# Nanobody design against an AlpA family phage regulatory protein

The target is an AlpA family phage regulatory protein from Burkholderiaceae.

Target sequence: MMSNPLRKIPPGANCLTPKEAYTKFSRQKSWLWDRLKSDATFPRPIYLGPRAPVFLEHELDAWLCSFFDQNN

Starting nanobody, numbered sequentially along the chain: EVQLLESGGGLVQPGGSLRLSCAASGFTFSIYFMSWVRQAPGKGPEWVSGIGGRSGYTYYADSVKGRFTISRDNSKNTLYLQMNSLRAEDTAVYYCARPVFGPGPHGGPSYYRGQGTLVTVSS

Here is the predicted structure of the unmutated complex.
Amino acid sequence: MMSNPLRKIPPGANCLTPKEAYTKFSRQKSWLWDRLKSDATFPRPIYLGPRAPVFLEHELDAWLCSFFDQNN
Amino acid sequence: EVQLLESGGGLVQPGGSLRLSCAASGFTFSIYFMSWVRQAPGKGPEWVSGIGGRSGYTYYADSVKGRFTISRDNSKNTLYLQMNSLRAEDTAVYYCARPVFGPGPHGGPSYYRGQGTLVTVSS
């Protein structure tokens, strides 16, 4: 049984609120949650509390960059 | 209004170096992943390099790894590309680019981009 999930916040990681996350993609709140629902490859948030999700910026960047390696 | 203005292109010999700049305005530069994309004459666009907003993590196409260095100065709203060991195949118009997604929950990004700056590598 794993006791240390890979979703721990790395030291020095930059955390984004949901608003910062969807703003990063020039979209709105509904886009973010629809992407989470429909795209299993989109990074999942980490919950700092029951209603306090955050996204790791480096995960969002790596996900975004995956399109460029395939879409050149 | 998003504005991206590339500069620093020119004529250079093989093995030479150039530094490109991109002045950004009309958006909060520091939060966006930014890229350089190039288009050689008669060819389609090719993604070259990208850099995270606050994170500053850098990404490179295999064709430029070890020769090109992307950087940014968030206090000046400026993106840079240092190009070393230039080759004839690096000849292209280079565009500063900000990814943009469509409204649907599927698919990948398009780009906002500037007018480009021409880099010619020739003896």

All structures and effects on binding here are a prediction model's presumably reasonable estimates, not measurements.

## Round 1: H106W/Y111V

With H106W/Y111V in the binder's CDR3, predicted affinity falls sharply from the starting design. H106 only grazes target R35 and S38, while Y111 rests against target F68. The replacements add bulk at one site and remove a ring at the other, but the variant cannot be placed reliably, so the cause stays open.

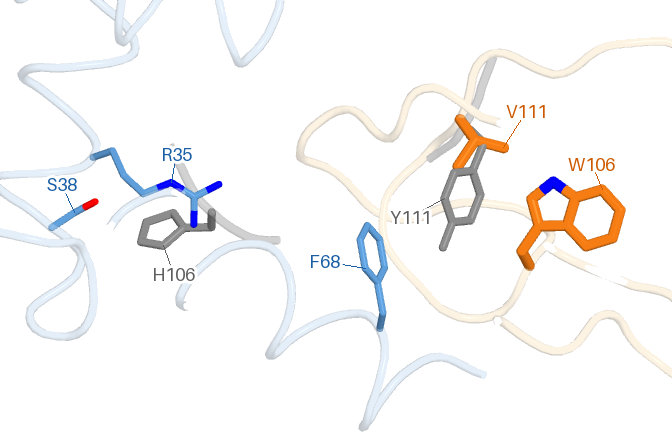
H106W/Y111V overlaid on the earlier pose, with old side chains gray, new ones orange, and target R35, S38 and F68 blue. In every panel, a dashed line is a polar contact in that particular model; only those that persist from model to model count as bonds in the text.

## Round 2: R54N/Y111M

R54N/Y111M is inferior by the score to the starting design. In CDR2, R54 forms a salt bridge with target E20 and lies against target N14. Neutral asparagine cannot supply that charge pair, and methionine removes the ring beside target F68. Either could matter, as no dependable pose emerges.

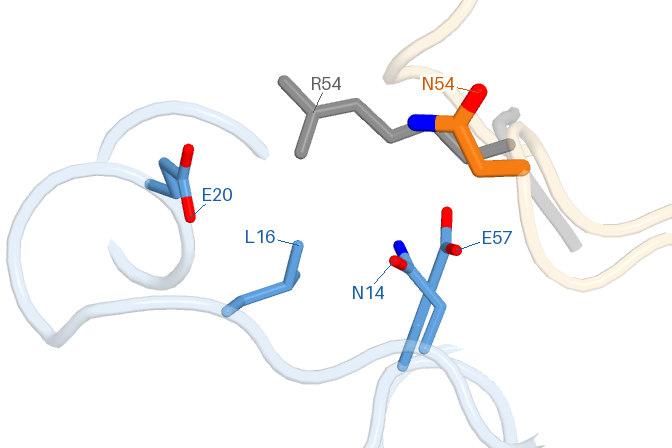
R54N beside target N14, L16, E20 and E57.

## Round 3: R98Y/V100Y

The CDR3 pair R98Y/V100Y is predicted to stabilize the complex and becomes the running best. Local contacts do not explain why: R98's hydrogen bond to target S26 disappears, and both tyrosines only brush the target. Elsewhere, binder I31 gains contact with target K24 and binder R54 with target L16, while binder S55 loses its packing against target E57 and its hydrogen bond to D61. The benefit may lie in how the whole binder settles.

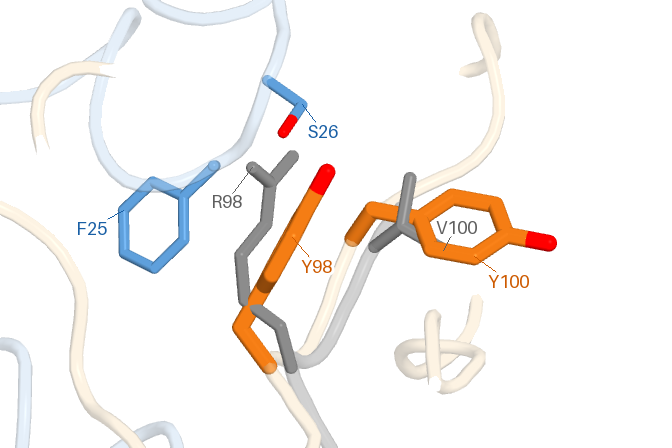
R98Y/V100Y near target F25 and S26.

## Round 4: S55T

The modelled interaction gets much weaker with S55T in CDR2. The serine's backbone hydrogen-bonds to target E57, which threonine could also do in principle. Its extra methyl group may be awkward in this setting, but there is no trustworthy pose to show it.

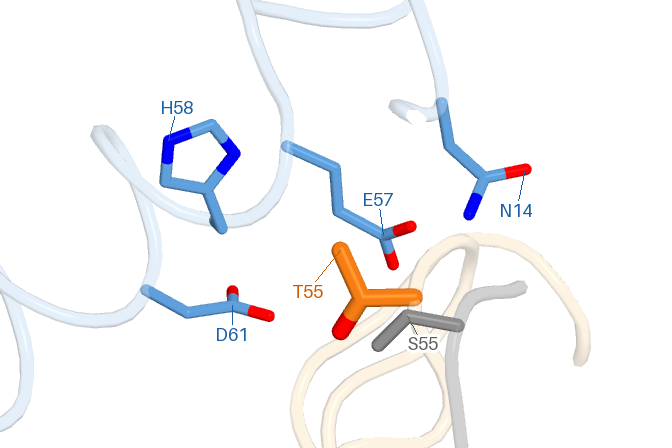
S55T overlaid on the earlier pose, with target N14, E57, H58 and D61.

## Round 5: P99F

Predicted affinity rises with P99F in CDR3, and the replacement is carried forward. In the previous design the proline contacts only target L64, whereas phenylalanine reaches both L64 and F68. These lie one helical turn apart, and a large nonpolar ring plausibly covers them better. Binder F33 and Y111 give up their contacts with target F68, while binder W47 picks up target C65 and binder P103 meets target R27.

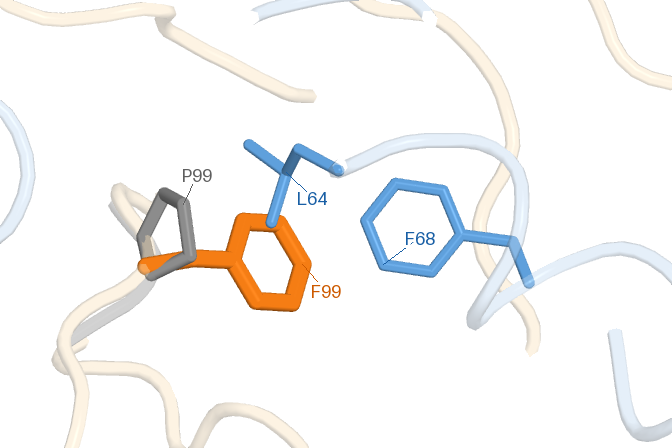
P99F with target L64 and F68.

## Round 6: S55T

S55T, now on the design carrying F99, is predicted to destabilize the complex greatly. The threonine keeps the backbone hydrogen bond to target E57 and adds contact with target N14. Farther away, binder Y32 comes off target K24, and binder F101 loses its main-chain hydrogen bond with target F25. A small CDR2 change thus seems to disturb the seating of the other loops.

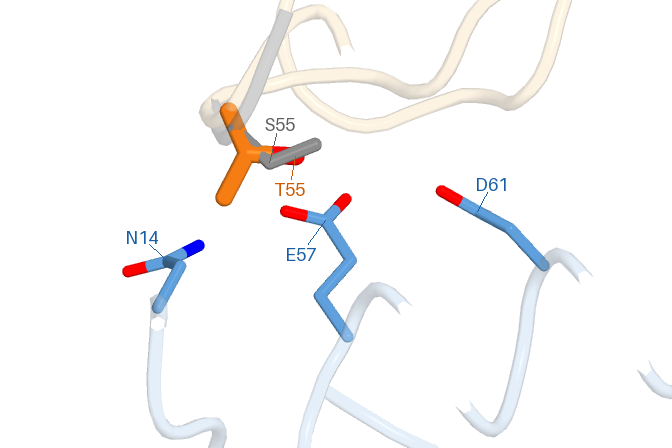
S55T among target N14, E57 and D61.

## Round 7: Y32E/G107R

By the score, Y32E/G107R is far inferior to the running best. In CDR1, Y32 lies against target K24 and hydrogen-bonds to target S26 and the T23 backbone. Glutamate trades all this for a salt bridge to target R27, and the binder adopts a different pose. R107 merely keeps the glycine's backbone bond to target R35. The new charge pair apparently cannot compensate for the lost arrangement.

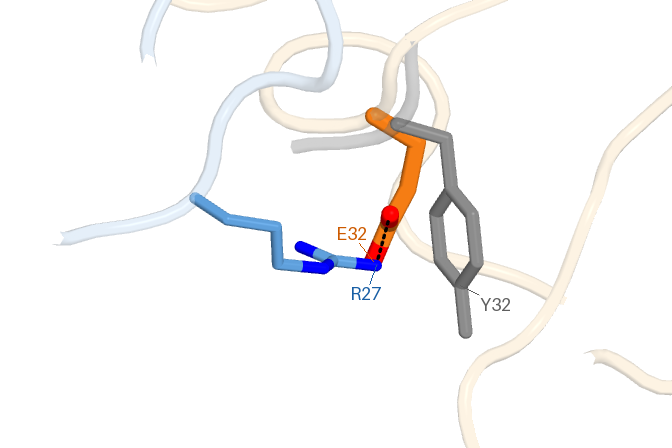
Y32E and target R27, with the old binder overlaid on the new pose.

## Round 8: I31N/F33L

I31N/F33L in CDR1 makes predicted affinity fall steeply. I31 contacts target T23 and K24, and F33 covers target D61, L64 and C65. A polar amide at the first site and a smaller side chain at the second could each erode packing, though the variant's placement is too uncertain to tell.

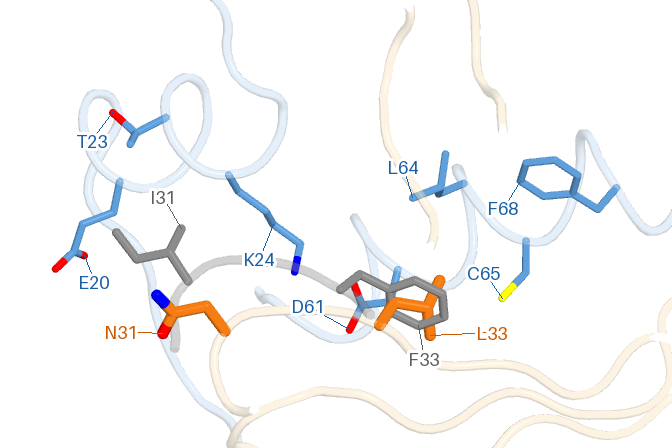
I31N/F33L with target T23, K24, D61, L64 and C65.

## Round 9: Y32Q/F99I

Under Y32Q/F99I, the modelled interaction becomes far weaker. Glutamine replaces the tyrosine's contacts with a hydrogen bond to the backbone of target K24. Isoleucine still reaches target L64 and F68 and adds F67, but binder F101 loses its main-chain bond to target F25, and binder Y59 and P109 lose some packing. Losing Y32 is a plausible cause, as in round 7, although neither round isolates it.

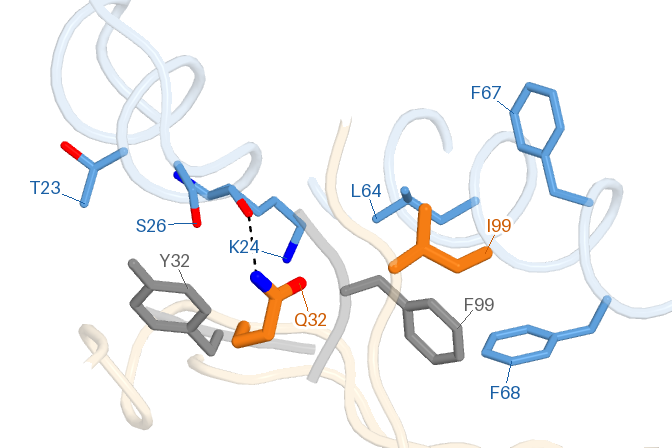
Y32Q/F99I with target T23, K24, S26, L64, F67 and F68.

## Round 10: P103I

P103I in CDR3 is predicted to destabilize the complex. Proline sits against target R27, which isoleucine hardly reaches. New hydrogen bonds form to target R27 and H58, but binder I31 and Y32 lose contacts around target T23 and K24. Proline's restricted backbone may help hold a loop shape that lets CDR1 seat as well.

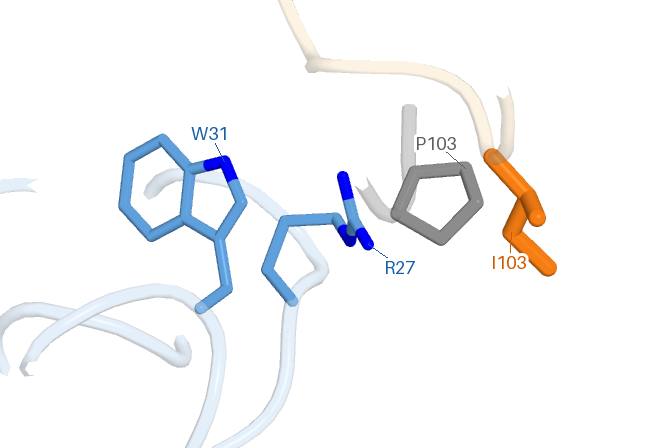
P103I beside target R27 and W31.

## Round 11: G52E

Predicted affinity drops heavily with G52E in CDR2. The glycine sits just within reach of target E57 and D61. No reliable pose is available, but glutamate would presumably push both bulk and negative charge toward these two acids.

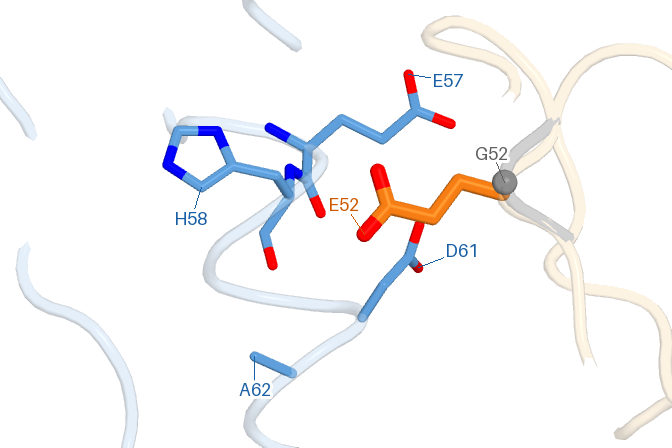
G52E overlaid on the earlier pose, with target E57, H58, D61 and A62.

## Round 12: I31S/R54G

I31S/R54G comes out far inferior by the score. Serine largely lets go of target T23 and K24, and glycine keeps the backbone bond to target E57 but forfeits the salt bridge to E20. Binder Y32 also loses its contacts. Hydrogen bonds gained elsewhere apparently do not make up for releasing this side of the target.

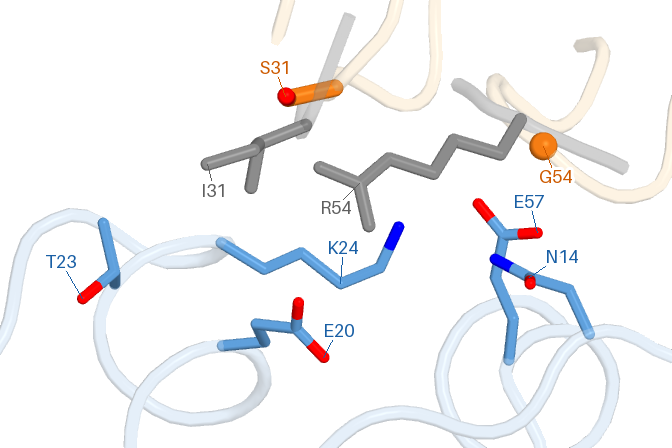
I31S/R54G with target N14, E20, T23, K24 and E57.

## Round 13: G52A/G102A

G52A/G102A is predicted to destabilize the complex severely. G52 lies close to target E57 and D61, and the backbone of G102 hydrogen-bonds to target W31. The variant has no dependable pose. Together with round 11, this suggests little room at binder position 52, although position 102 may equally need glycine's backbone freedom.

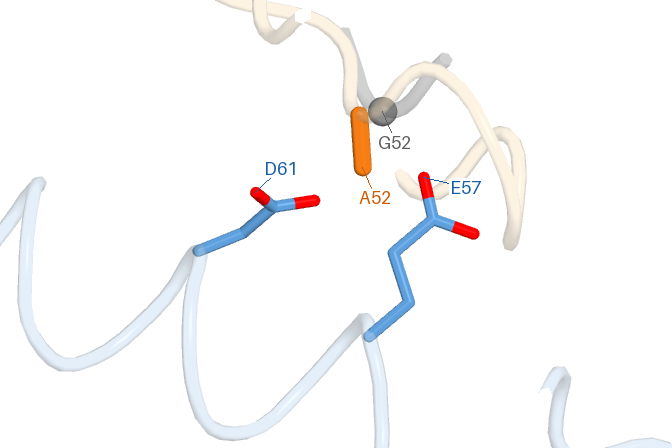
G52A overlaid on the earlier pose, with target E57 and D61.

## Round 14: Y100F/P105S

The modelled interaction weakens with Y100F/P105S in CDR3. Either ring at position 100 only skims target F25 and S26. P105 rests on target D34 and makes a backbone bond to target R35, whereas serine holds no consistent contact. Binder G102 and G104 also lose their bonds to target W31. The proline may organize this loop, though its effect is not isolated.

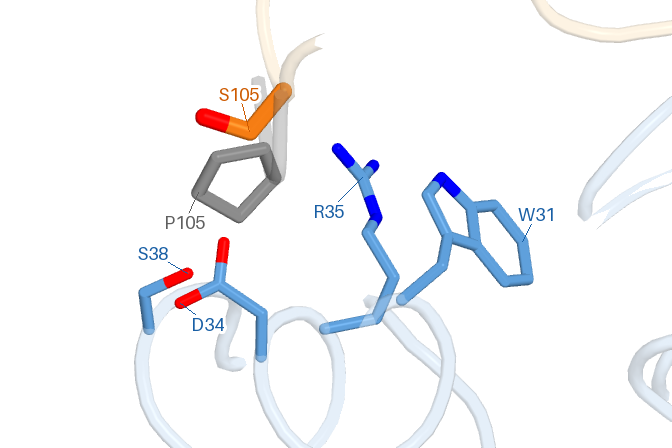
P105S near target W31, D34, R35 and S38.

## Round 15: I31L/S55T

With I31L/S55T, predicted affinity rises, and both replacements enter the running best. Leucine keeps the contacts with target T23 and K24 and extends to L16 and E20, probably because it branches farther from the backbone than isoleucine. T55 retains the backbone bond to target E57 and also lies against that residue. S55T alone fares badly on the same background in round 6, so I31L accounts for the reversal. Whether threonine helps alongside leucine is untested.

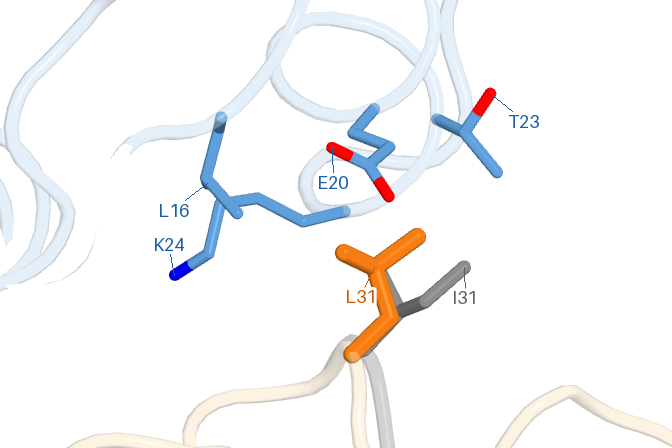
I31L with target L16, E20, T23 and K24.

## Round 16: Y57F/F101M

Y57F/F101M is inferior by the score to the new running best. F57 preserves the tyrosine's contact with target H58. M101 keeps the main-chain bond to target F25 and the packing against target F25, W31, W63 and F67, but misses R27, R35 and L64, which phenylalanine also reaches. Binder G102, P103 and P109 lose contacts too. The flat ring probably fills this aromatic pocket better than a flexible chain, though the missing hydroxyl at position 57 may contribute.

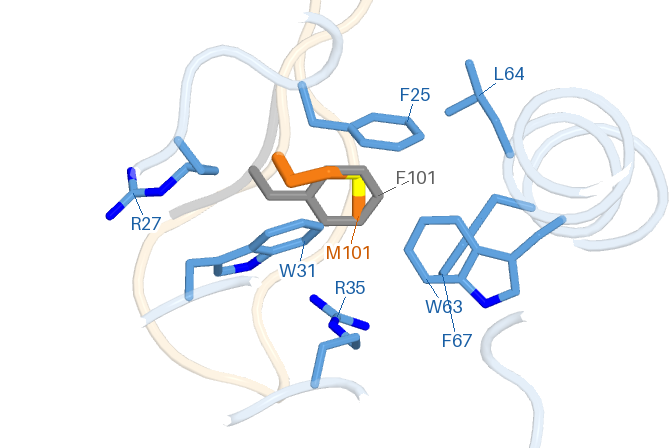
F101M among target F25, R27, W31, R35, W63, L64 and F67.

## Round 17: F99W/F101E

F99W/F101E in CDR3 sends predicted affinity far down. Both phenylalanines occupy largely hydrophobic sites, F99 on target L64 and F68 and F101 in the aromatic pocket. Burying a carboxylate there should be costly, and tryptophan may be too large at position 99, but no reliable pose supports either explanation.

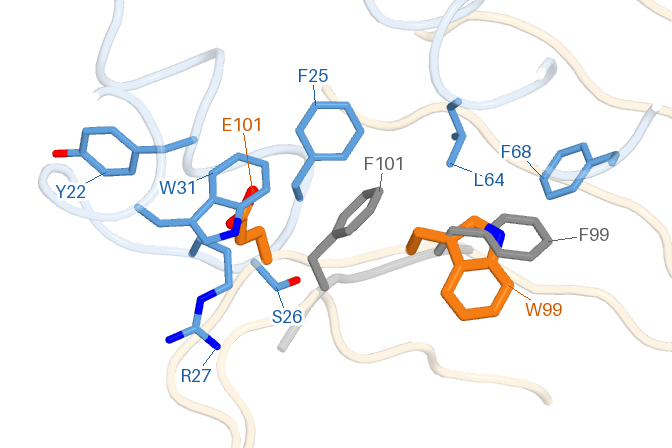
F99W/F101E overlaid on the earlier pose, with target F25, R27, W31, L64 and F68.

## The final design

The best design overall comes from round 15 and carries I31L/S55T/R98Y/P99F/V100Y. It is far superior to the start by the score, and its interface is predicted with confidence.

Final sequence: EVQLLESGGGLVQPGGSLRLSCAASGFTFSLYFMSWVRQAPGKGPEWVSGIGGRTGYTYYADSVKGRFTISRDNSKNTLYLQMNSLRAEDTAVYYCAYFYFGPGPHGGPSYYRGQGTLVTVSS

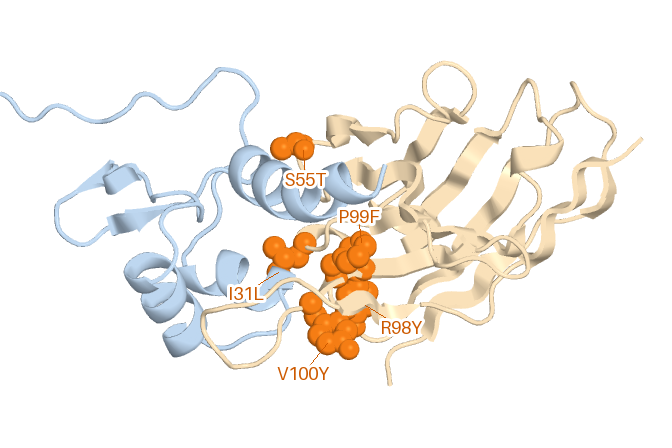
The whole final complex, with the target pale blue, the binder pale orange and side chains that differ from the start as orange spheres.

## What this target wants from a binder

The predictions favor a nonpolar, aromatic center. Binder F101 fills the pocket lined by target F25, W31, W63, L64 and F67, while binder F99 and F33 together cover the helical face bearing target L64, C65 and F68. The adjoining CDR3 loop does best with its glycines and prolines, which appear to present the backbone to target W31 and R35.

Toward the edge, the predictions favor leucine at binder position 31 against target L16, E20, T23 and K24, tyrosine at 32 for both packing and hydrogen bonds, and arginine at 54 opposite target E20. Glycine is preferred at binder position 52. The tyrosines at 98 and 100 are favored as a pair despite making little direct contact.

They disfavor acidic side chains facing target E57 and D61 or the aromatic pocket, small polar residues at binder position 31, and threonine at 55 without L31. Many of these preferences rest on paired replacements, so the firmest are those a direct comparison supports: binder F99, P103, G52 and L31.